Nanobody substitutions against a DUF7660 domain-containing protein

The target is a DUF7660 domain-containing protein from Paenibacillus mucilaginosus.

Target sequence: MNFPGNGQQVQSKEDFVRFLSELRINLSVHPAEWENRSLESYLEAMEAWLADSSADSSEPSWGTLAELLLAARIYE

Starting nanobody, numbered sequentially along the chain: EVQLVESGGGVVQPGGSLRLSCVASRINFRNAIMAWYRQTPGNQRDWLATIRNRGKTKYADSVKGRFTVSRDNAKNTVYLQMNSLRPEDTALYYCRDRIYGYWGQGTLVTVSS

In silico complex, binder last:
């Protein structure tokens, strides 16, 4: 399954709903690509990703939300 | 656009060593999760090694102890040090960004006597 690049192709609510569907399927089909499989570790990775993004002070967008969810699969 | 450019491939004798490099551009490399794969004709790309954003590494059993992945965040570069090379290591080697899924173009390693 191919995800959008840095999330730029996820621009609308409808895009994000489709992205979430694809993300769920990715977890089911390719669980080995996920290091953070518990809710706790996934949330912890989301926190770490956002905290480390010091250069990105722009407002949240559907694209940056998708990026966050992609990173949280494996970020530490 | 993100670009990943591998280099360092070549021809080496069995038992020899090579170091591959992958330079990434237009990416926040400090936060990247980078991996190496290889591919022989007619086969899927096989995962070899991953290095996470804080430097934690994982290796496929087939290369553990012989290959070492490392990163230099100042140079936006991930490395694969390959030691004790065998003919079965002959392949096209790719780096990959594991967060967004970008691939490089590959660099060829040939191990032959």
């Amino acid at each position: 399954m191919n995800f959008p690049g840095n999330g730029q192709q996820v621009q609308s609510k409808e895009d994000f709903v489709r992205f979430l569907s694809e993300l769920r399927i990715n977890l089911s089909v390719h669980p080995a690509e996920w290091e953070n499989r518990s809710l706790e570790s996934y949330l912890e990775a989301m926190e770490a990703w956002l905290a480390d993004s010091s250069a990105d002070s722009s407002e949240p967008s559907w694209g940056t939300l998708a990026e966050l969810l992609l990173a949280a699969r494996i970020y530490e | 656009e993100v670009q990943l450019v591998e280099s360092g491939g070549g021809v080496v004798q069995p038992g020899g060593s090579l170091r591959l490099s992958c330079v990434a551009s237009r990416i926040n490399f400090r936060n990247a999760i980078m991996a190496w794969y290889r591919q022989t004709p007619g086969n899927q790309r096989d995962w070899l090694a991953t290095i996470r954003n804080r430097g934690k590494t994982k290796y496929a059993d087939s290369v553990k102890g012989r290959f070492t992945v490392s990163r230099d965040n100042a140079k936006n570069t991930v490395y694969l040090q390959m030691n004790s090379l065998r003919p079965e290591d002959t392949a096209l080697y790719y780096c990959r960004d594991r967060i967004y899924g970008y691939w490089g173009q590959g660099t060829l390693v040939t191990v032959s006597s």

All structures and binding effects described here were predicted by computer, not measured in a laboratory.

1. Changing the binder's isoleucine 99 to glutamate, in CDR3, was expected to hurt badly. Ile99 had rested against the target's Trp49, Leu70, Ala71 and Ile74, with a backbone hydrogen bond to Arg73. The variant could not be placed reliably on the target. Burying a charge among such nonpolar side chains is costly, which probably explains the result.

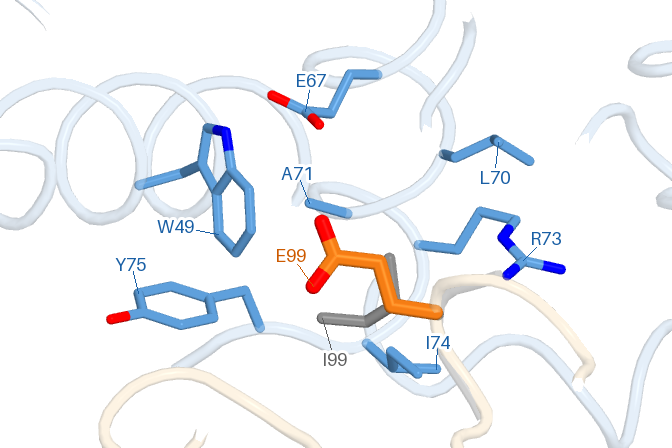
Isoleucine 99 to glutamate, laid onto the earlier pose near the target's Trp49, Leu70, Ala71 and Ile74, with the old side chain gray, the new one orange and target residues blue. Each close-up shows one of several predicted models, with close polar atoms joined by dashes; the discussion ignores those that don't recur across predictions.

2. Arginine 98 to valine plus isoleucine 99 to methionine, both in CDR3, ranked lower. Arg98 had hydrogen-bonded to the target's Glu33 backbone and, through its own backbone, to Arg73; valine only grazed Ile74. Met99 kept the target's Trp49, Ala71 and Ile74 but lost Leu70 and its bond to Arg73. The binder's Arg52 also lost a salt bridge to the target's Glu35. Neither substitution could be blamed individually.

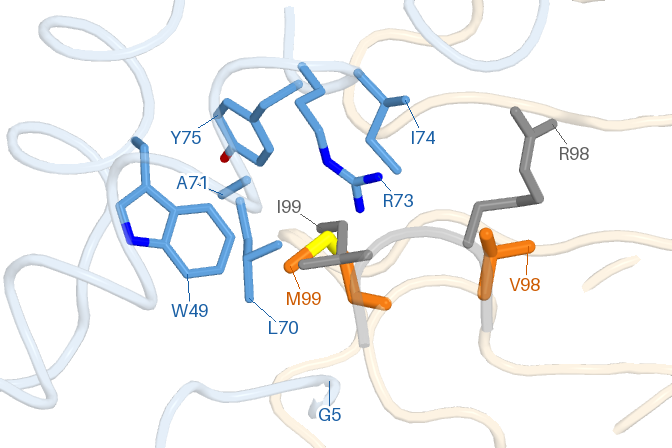
Arginine 98 to valine and isoleucine 99 to methionine, with the target's Trp49, Leu70, Ala71, Arg73 and Ile74.

3. Tyrosine 102 to asparagine, in CDR3, left the ranking about the same, so the starting design remained the running best. The ring had touched the target's Gly5, whereas asparagine found no lasting partner. New hydrogen bonds, from the binder's Gly55 backbone to the target's Glu76 and from the binder's Trp103 to the target's Asn2, may have offset a small loss.

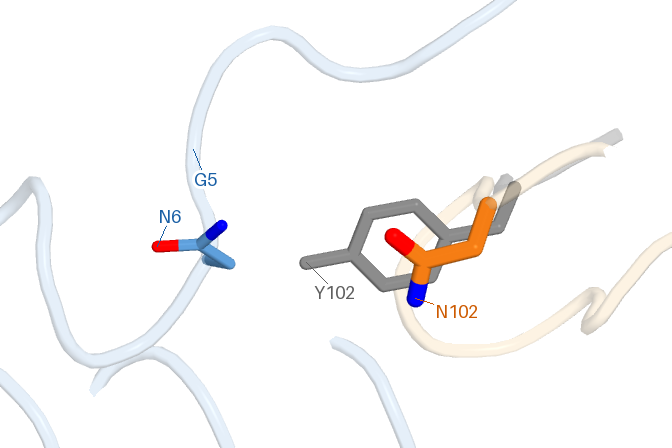
Tyrosine 102 to asparagine, with the target's Gly5 and Asn6.

4. Arginine 98 to lysine was expected to make little difference and was not kept. Lysine retained the positive charge and the backbone hydrogen bond to the target's Arg73, but gave up the bond to the Glu33 backbone. That second bond appeared dispensable.

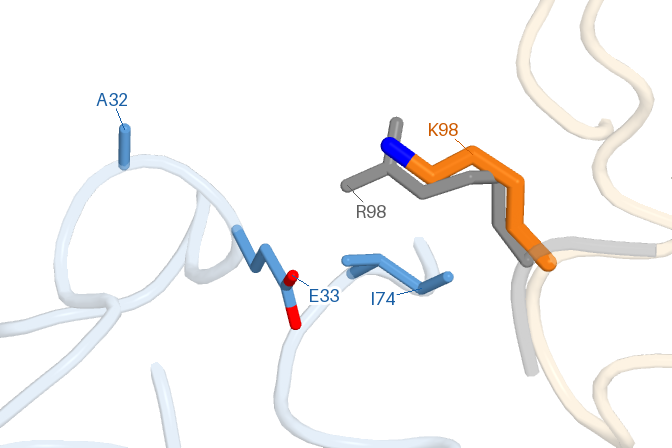
Arginine 98 to lysine, with the target's Ala32, Glu33 and Ile74.

5. With tyrosine 102 to lysine, the design ranked level with the running best and was set aside. Contact with the target's Gly5 gave way to a faint brush with Asn2. Since neutral and charged replacements were both tolerated, the ring probably contributed little in this pose.

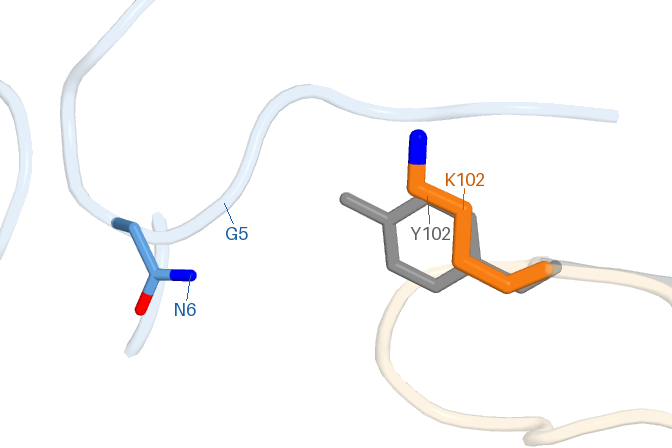
Tyrosine 102 to lysine, with the target's Gly5 and Asn6.

6. Isoleucine 99 to leucine was expected neither to help nor to hurt, and isoleucine stayed. Leucine preserved contact with the target's Trp49, Leu70 and Ala71 and the backbone bond to Arg73, while trading Ile74 for Glu67. The patch seemed to accept another branched hydrocarbon of equal size. The salt bridge from the binder's Arg52 to the target's Glu35 disappeared again, here without apparent cost.

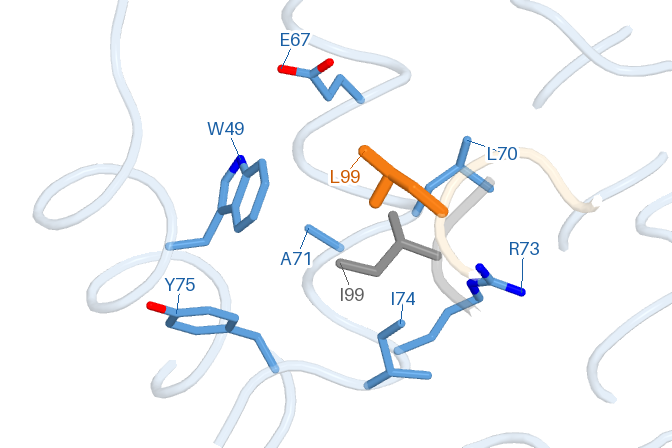
Isoleucine 99 to leucine, with the target's Trp49, Glu67, Leu70, Ala71 and Ile74.

7. Tyrosine 100 to threonine, in CDR3, ranked about the same and was not adopted. Tyrosine had leaned on the target's Gly5, Asn6 and Glu67; the smaller threonine only skimmed these and Pro4. The binder's Ile99 lost its backbone bond to the target's Arg73, while the binder's Asn31 gained a hydrogen bond to the target's Asp52 backbone, possibly compensating.

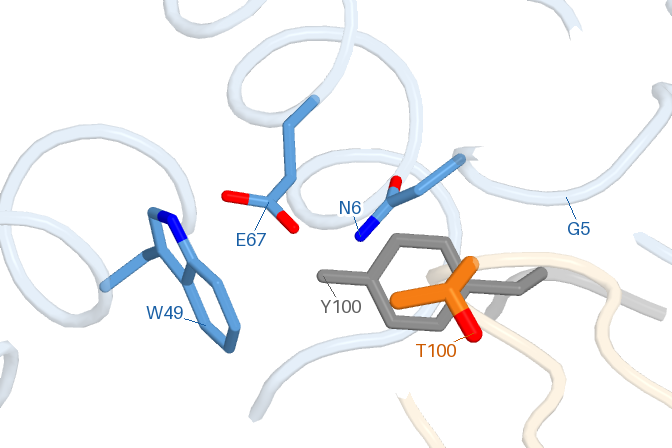
Tyrosine 100 to threonine, with the target's Gly5, Asn6, Trp49 and Glu67.

8. Together, arginine 98 to isoleucine and isoleucine 99 to tryptophan were expected to hurt. Ile98 made only slight contact with the target's Ile74. Trp99 still met the target's Trp49, Leu70 and Ala71 and reached Asn6 and Glu67, but left Ile74. Both backbone bonds to Arg73 vanished, as in step 2. The nanobody also moved, and its Arg52 and Tyr100 parted from the target's Glu35 and Glu67, respectively. Tryptophan's bulk may have displaced the loop, though neither substitution was tested alone.

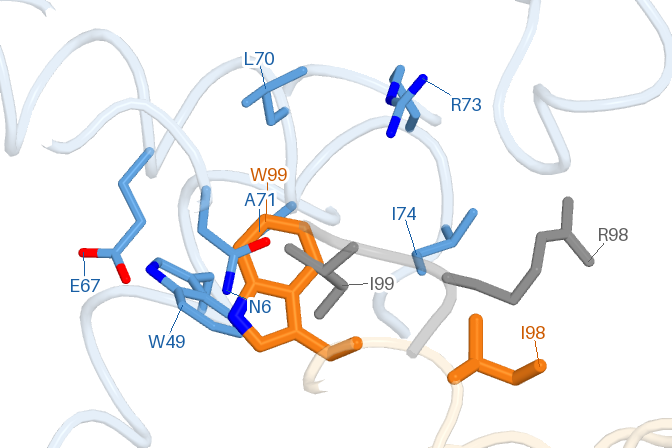
Arginine 98 to isoleucine and isoleucine 99 to tryptophan, with the target's Trp49, Leu70, Ala71, Arg73 and Ile74.

9. Lysine 56 to arginine, in CDR2, ranked higher and became the running best. Lysine had scarcely reached Glu76, the target's last residue, whereas arginine lay against it. Both are positive, so the gain probably came from arginine's longer reach and broad, flat tip beside this acidic residue.

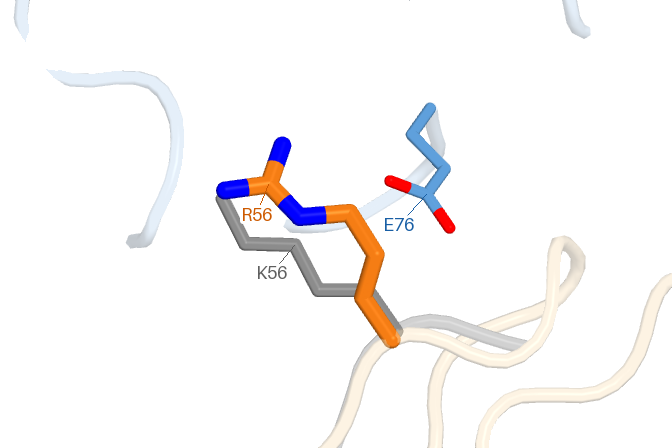
Lysine 56 to arginine, with the target's Glu76.

10. Asparagine 53 to leucine, also in CDR2, was expected to help and was carried forward with Arg56. Asparagine had touched the target's Tyr75 and Glu76, hydrogen-bonding to the former and to the latter's backbone. Leucine instead nestled among the target's Trp49, Asp52, Ser53 and Tyr75, and the nanobody settled into a different pose. In CDR1, Arg30 gained contact with the target's Ser54 and a salt bridge to Asp56, while Asn31 moved from the target's Tyr75 to Trp49. The binder's Arg52 left the target's Glu35. Covering aromatic surface, together with the new CDR1 contacts, plausibly outweighed the lost hydrogen bonds.

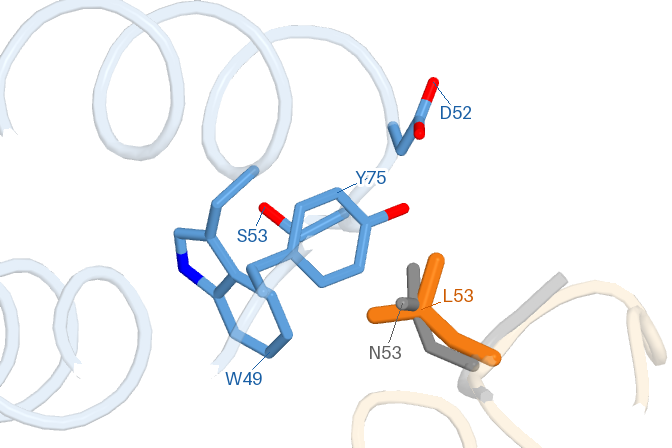
Asparagine 53 to leucine, with the old binder laid onto the new pose beside the target's Trp49, Asp52, Ser53 and Tyr75.

11. The design carrying tyrosine 100 to serine ranked lower. In the new pose, Tyr100 had contacted the target's Gly5, Asn6, Glu67 and Leu70 and hydrogen-bonded to Glu67. Serine kept a backbone bond to the target's Phe3 and formed bonds to Asn6, but lost Glu67 and Leu70. The binder's Ile33, Leu53 and Ile99 all came away from the target's Trp49. Threonine had been tolerated in step 7, so the ring may have mattered more after the nanobody moved.

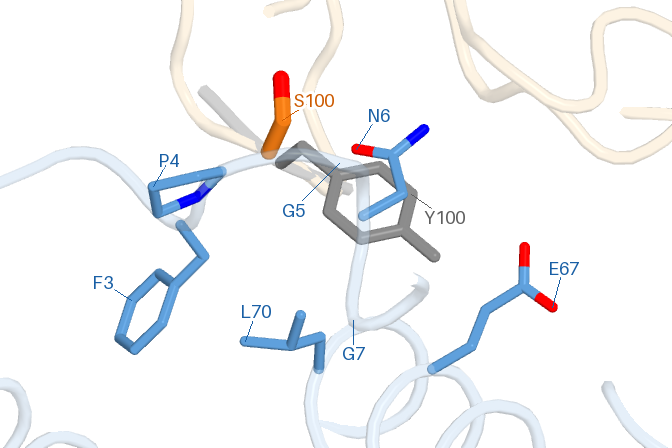
Tyrosine 100 to serine, with the target's Phe3, Asn6, Glu67 and Leu70.

12. Arginine 98 to tyrosine was expected to hurt. Tyrosine maintained arginine's contact with the target's Ile74 and added a hydrogen bond to Glu35, but the backbone bond to Arg73 was lost. The binder's Ile33, in CDR1, also separated from the target's Ile74. A rigid ring may have fitted less easily here than flexible arginine or lysine.

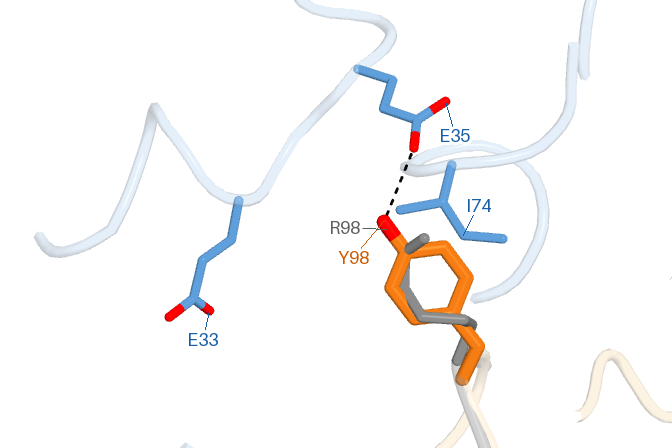
Arginine 98 to tyrosine, with the target's Glu33, Glu35 and Ile74.

13. Arginine 52 to glycine, in CDR2, hardly changed the ranking and was not retained. By now arginine had a salt bridge to the target's Asp52, lay against Tyr75, and hydrogen-bonded to Tyr75 and the Glu76 backbone. Glycine kept none of this. Elsewhere, the binder's Arg98 regained the target's Glu33 backbone and the binder's Tyr102 lost the target's Asn2. The contacts did not explain why so much could go at so little cost.

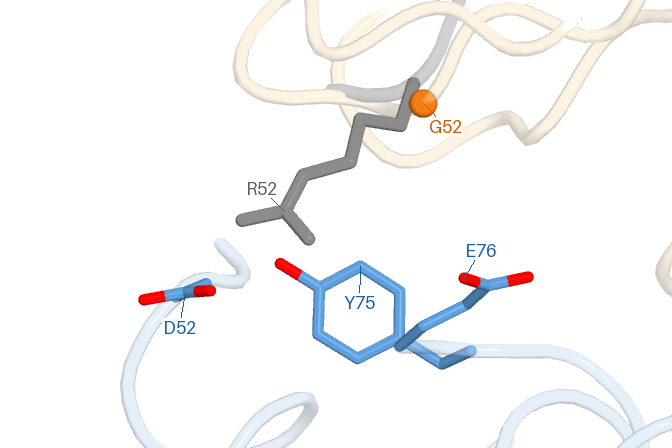
Arginine 52 to glycine, with the target's Asp52, Tyr75 and Glu76.

14. Asparagine 31 to histidine, in CDR1, ranked far lower. Asparagine had fitted against the target's Trp49, Ser53 and Ser54, hydrogen-bonding to the Ser54 backbone. Histidine stayed by Trp49 but bonded to the target's Glu67 instead. The binder's Arg30 lost the target's Ser54 and Asp56, and the binder's Leu53 lost the target's Tyr75. The larger ring apparently undid much of the arrangement gained in step 10.

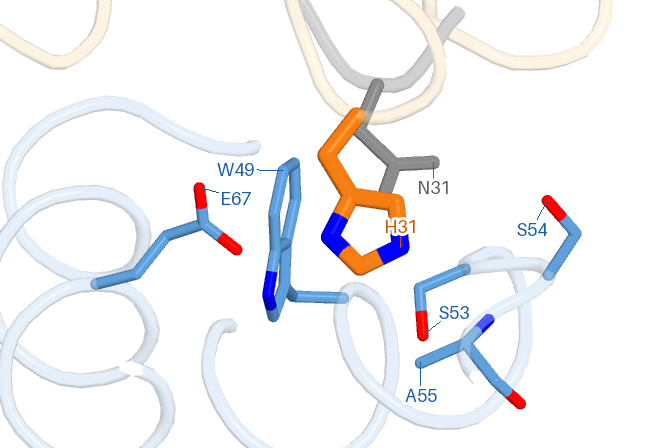
Asparagine 31 to histidine, with the target's Trp49, Ser53, Ser54 and Glu67.

15. Arginine 52 to phenylalanine combined with arginine 98 to methionine was expected to help, and both entered the running best. Phe52 gave up arginine's polar bonds but stayed against the target's Tyr75. Met98 preserved both the contact with the target's Ile74 and the backbone bond to Arg73. Uncharged side chains may have suited these largely nonpolar neighbors, since they shed water more cheaply, but the credit could not be divided between them.

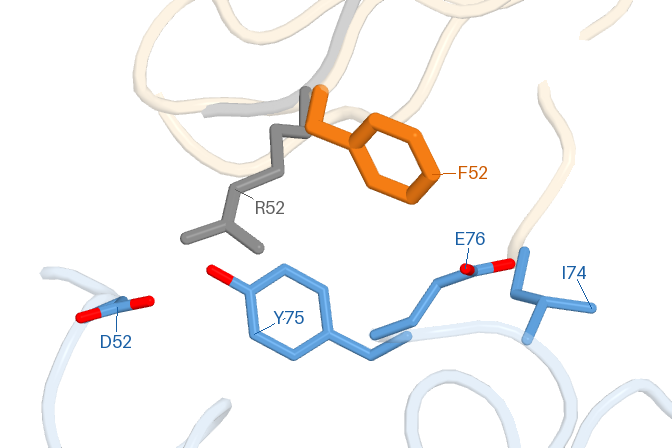
Arginine 52 to phenylalanine, with the target's Asp52, Ile74, Tyr75 and Glu76.

16. Leucine 53 to alanine ranked much lower. Leucine's contacts with the target's Trp49, Asp52, Ser53 and Tyr75 all disappeared, and the only gain was the binder's Tyr100 touching the target's Gly7. Alanine is nonpolar too, so the site seemed to need enough bulk to fill it.

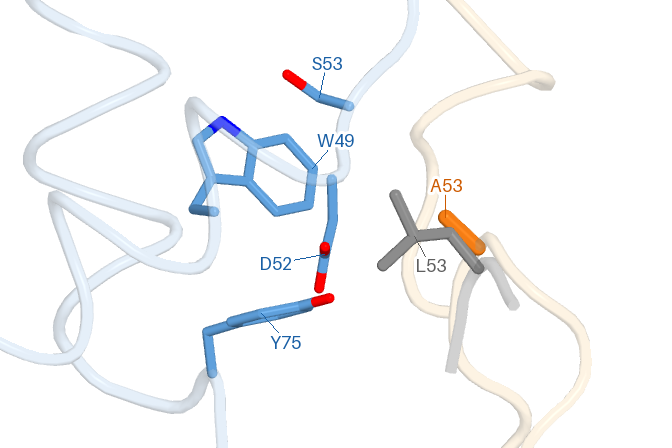
Leucine 53 to alanine, with the target's Trp49, Asp52, Ser53 and Tyr75.

The overall best was the design from step 15, carrying Phe52, Leu53, Arg56 and Met98. It ranked far higher than the start, and its interface was predicted with confidence.

Final sequence: EVQLVESGGGVVQPGGSLRLSCVASRINFRNAIMAWYRQTPGNQRDWLATIFLRGRTKYADSVKGRFTVSRDNAKNTVYLQMNSLRPEDTALYYCRDMIYGYWGQGTLVTVSS

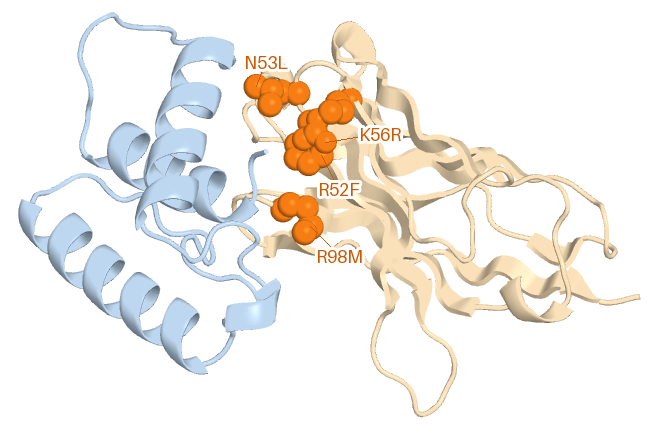
The final complex, with the target pale blue, the binder pale orange and the side chains that differ from the start as orange spheres.

The predictions favored a binder that covered the target's nonpolar surface with well-fitted side chains. That meant isoleucine or leucine at binder position 99 against Trp49, Leu70 and Ala71, and leucine at 53 between Trp49 and Tyr75. A flexible residue at 98 suited the target's Ile74 and kept the backbone bond to Arg73. Methionine there and phenylalanine at 52 were favored as a pair.

Around that core, the predictions favored a compact asparagine at binder position 31 for the target's Ser54 backbone, and arginine at 56 for Glu76. In the final pose they also favored tyrosine at 100, reaching the target's Glu67 and Leu70. The binder's Arg30, Arg54 and Lys58 formed modelled salt bridges to the target's Asp56, Asp52 and Glu76, respectively, but were never varied. Position 102 was tolerant in the earlier pose.

The substitutions to avoid, by these predictions, were above all glutamate at 99, histidine at 31 and alanine at 53. Tyrosine at 98, serine at 100 and both double substitutions at 98 and 99 were also disfavored.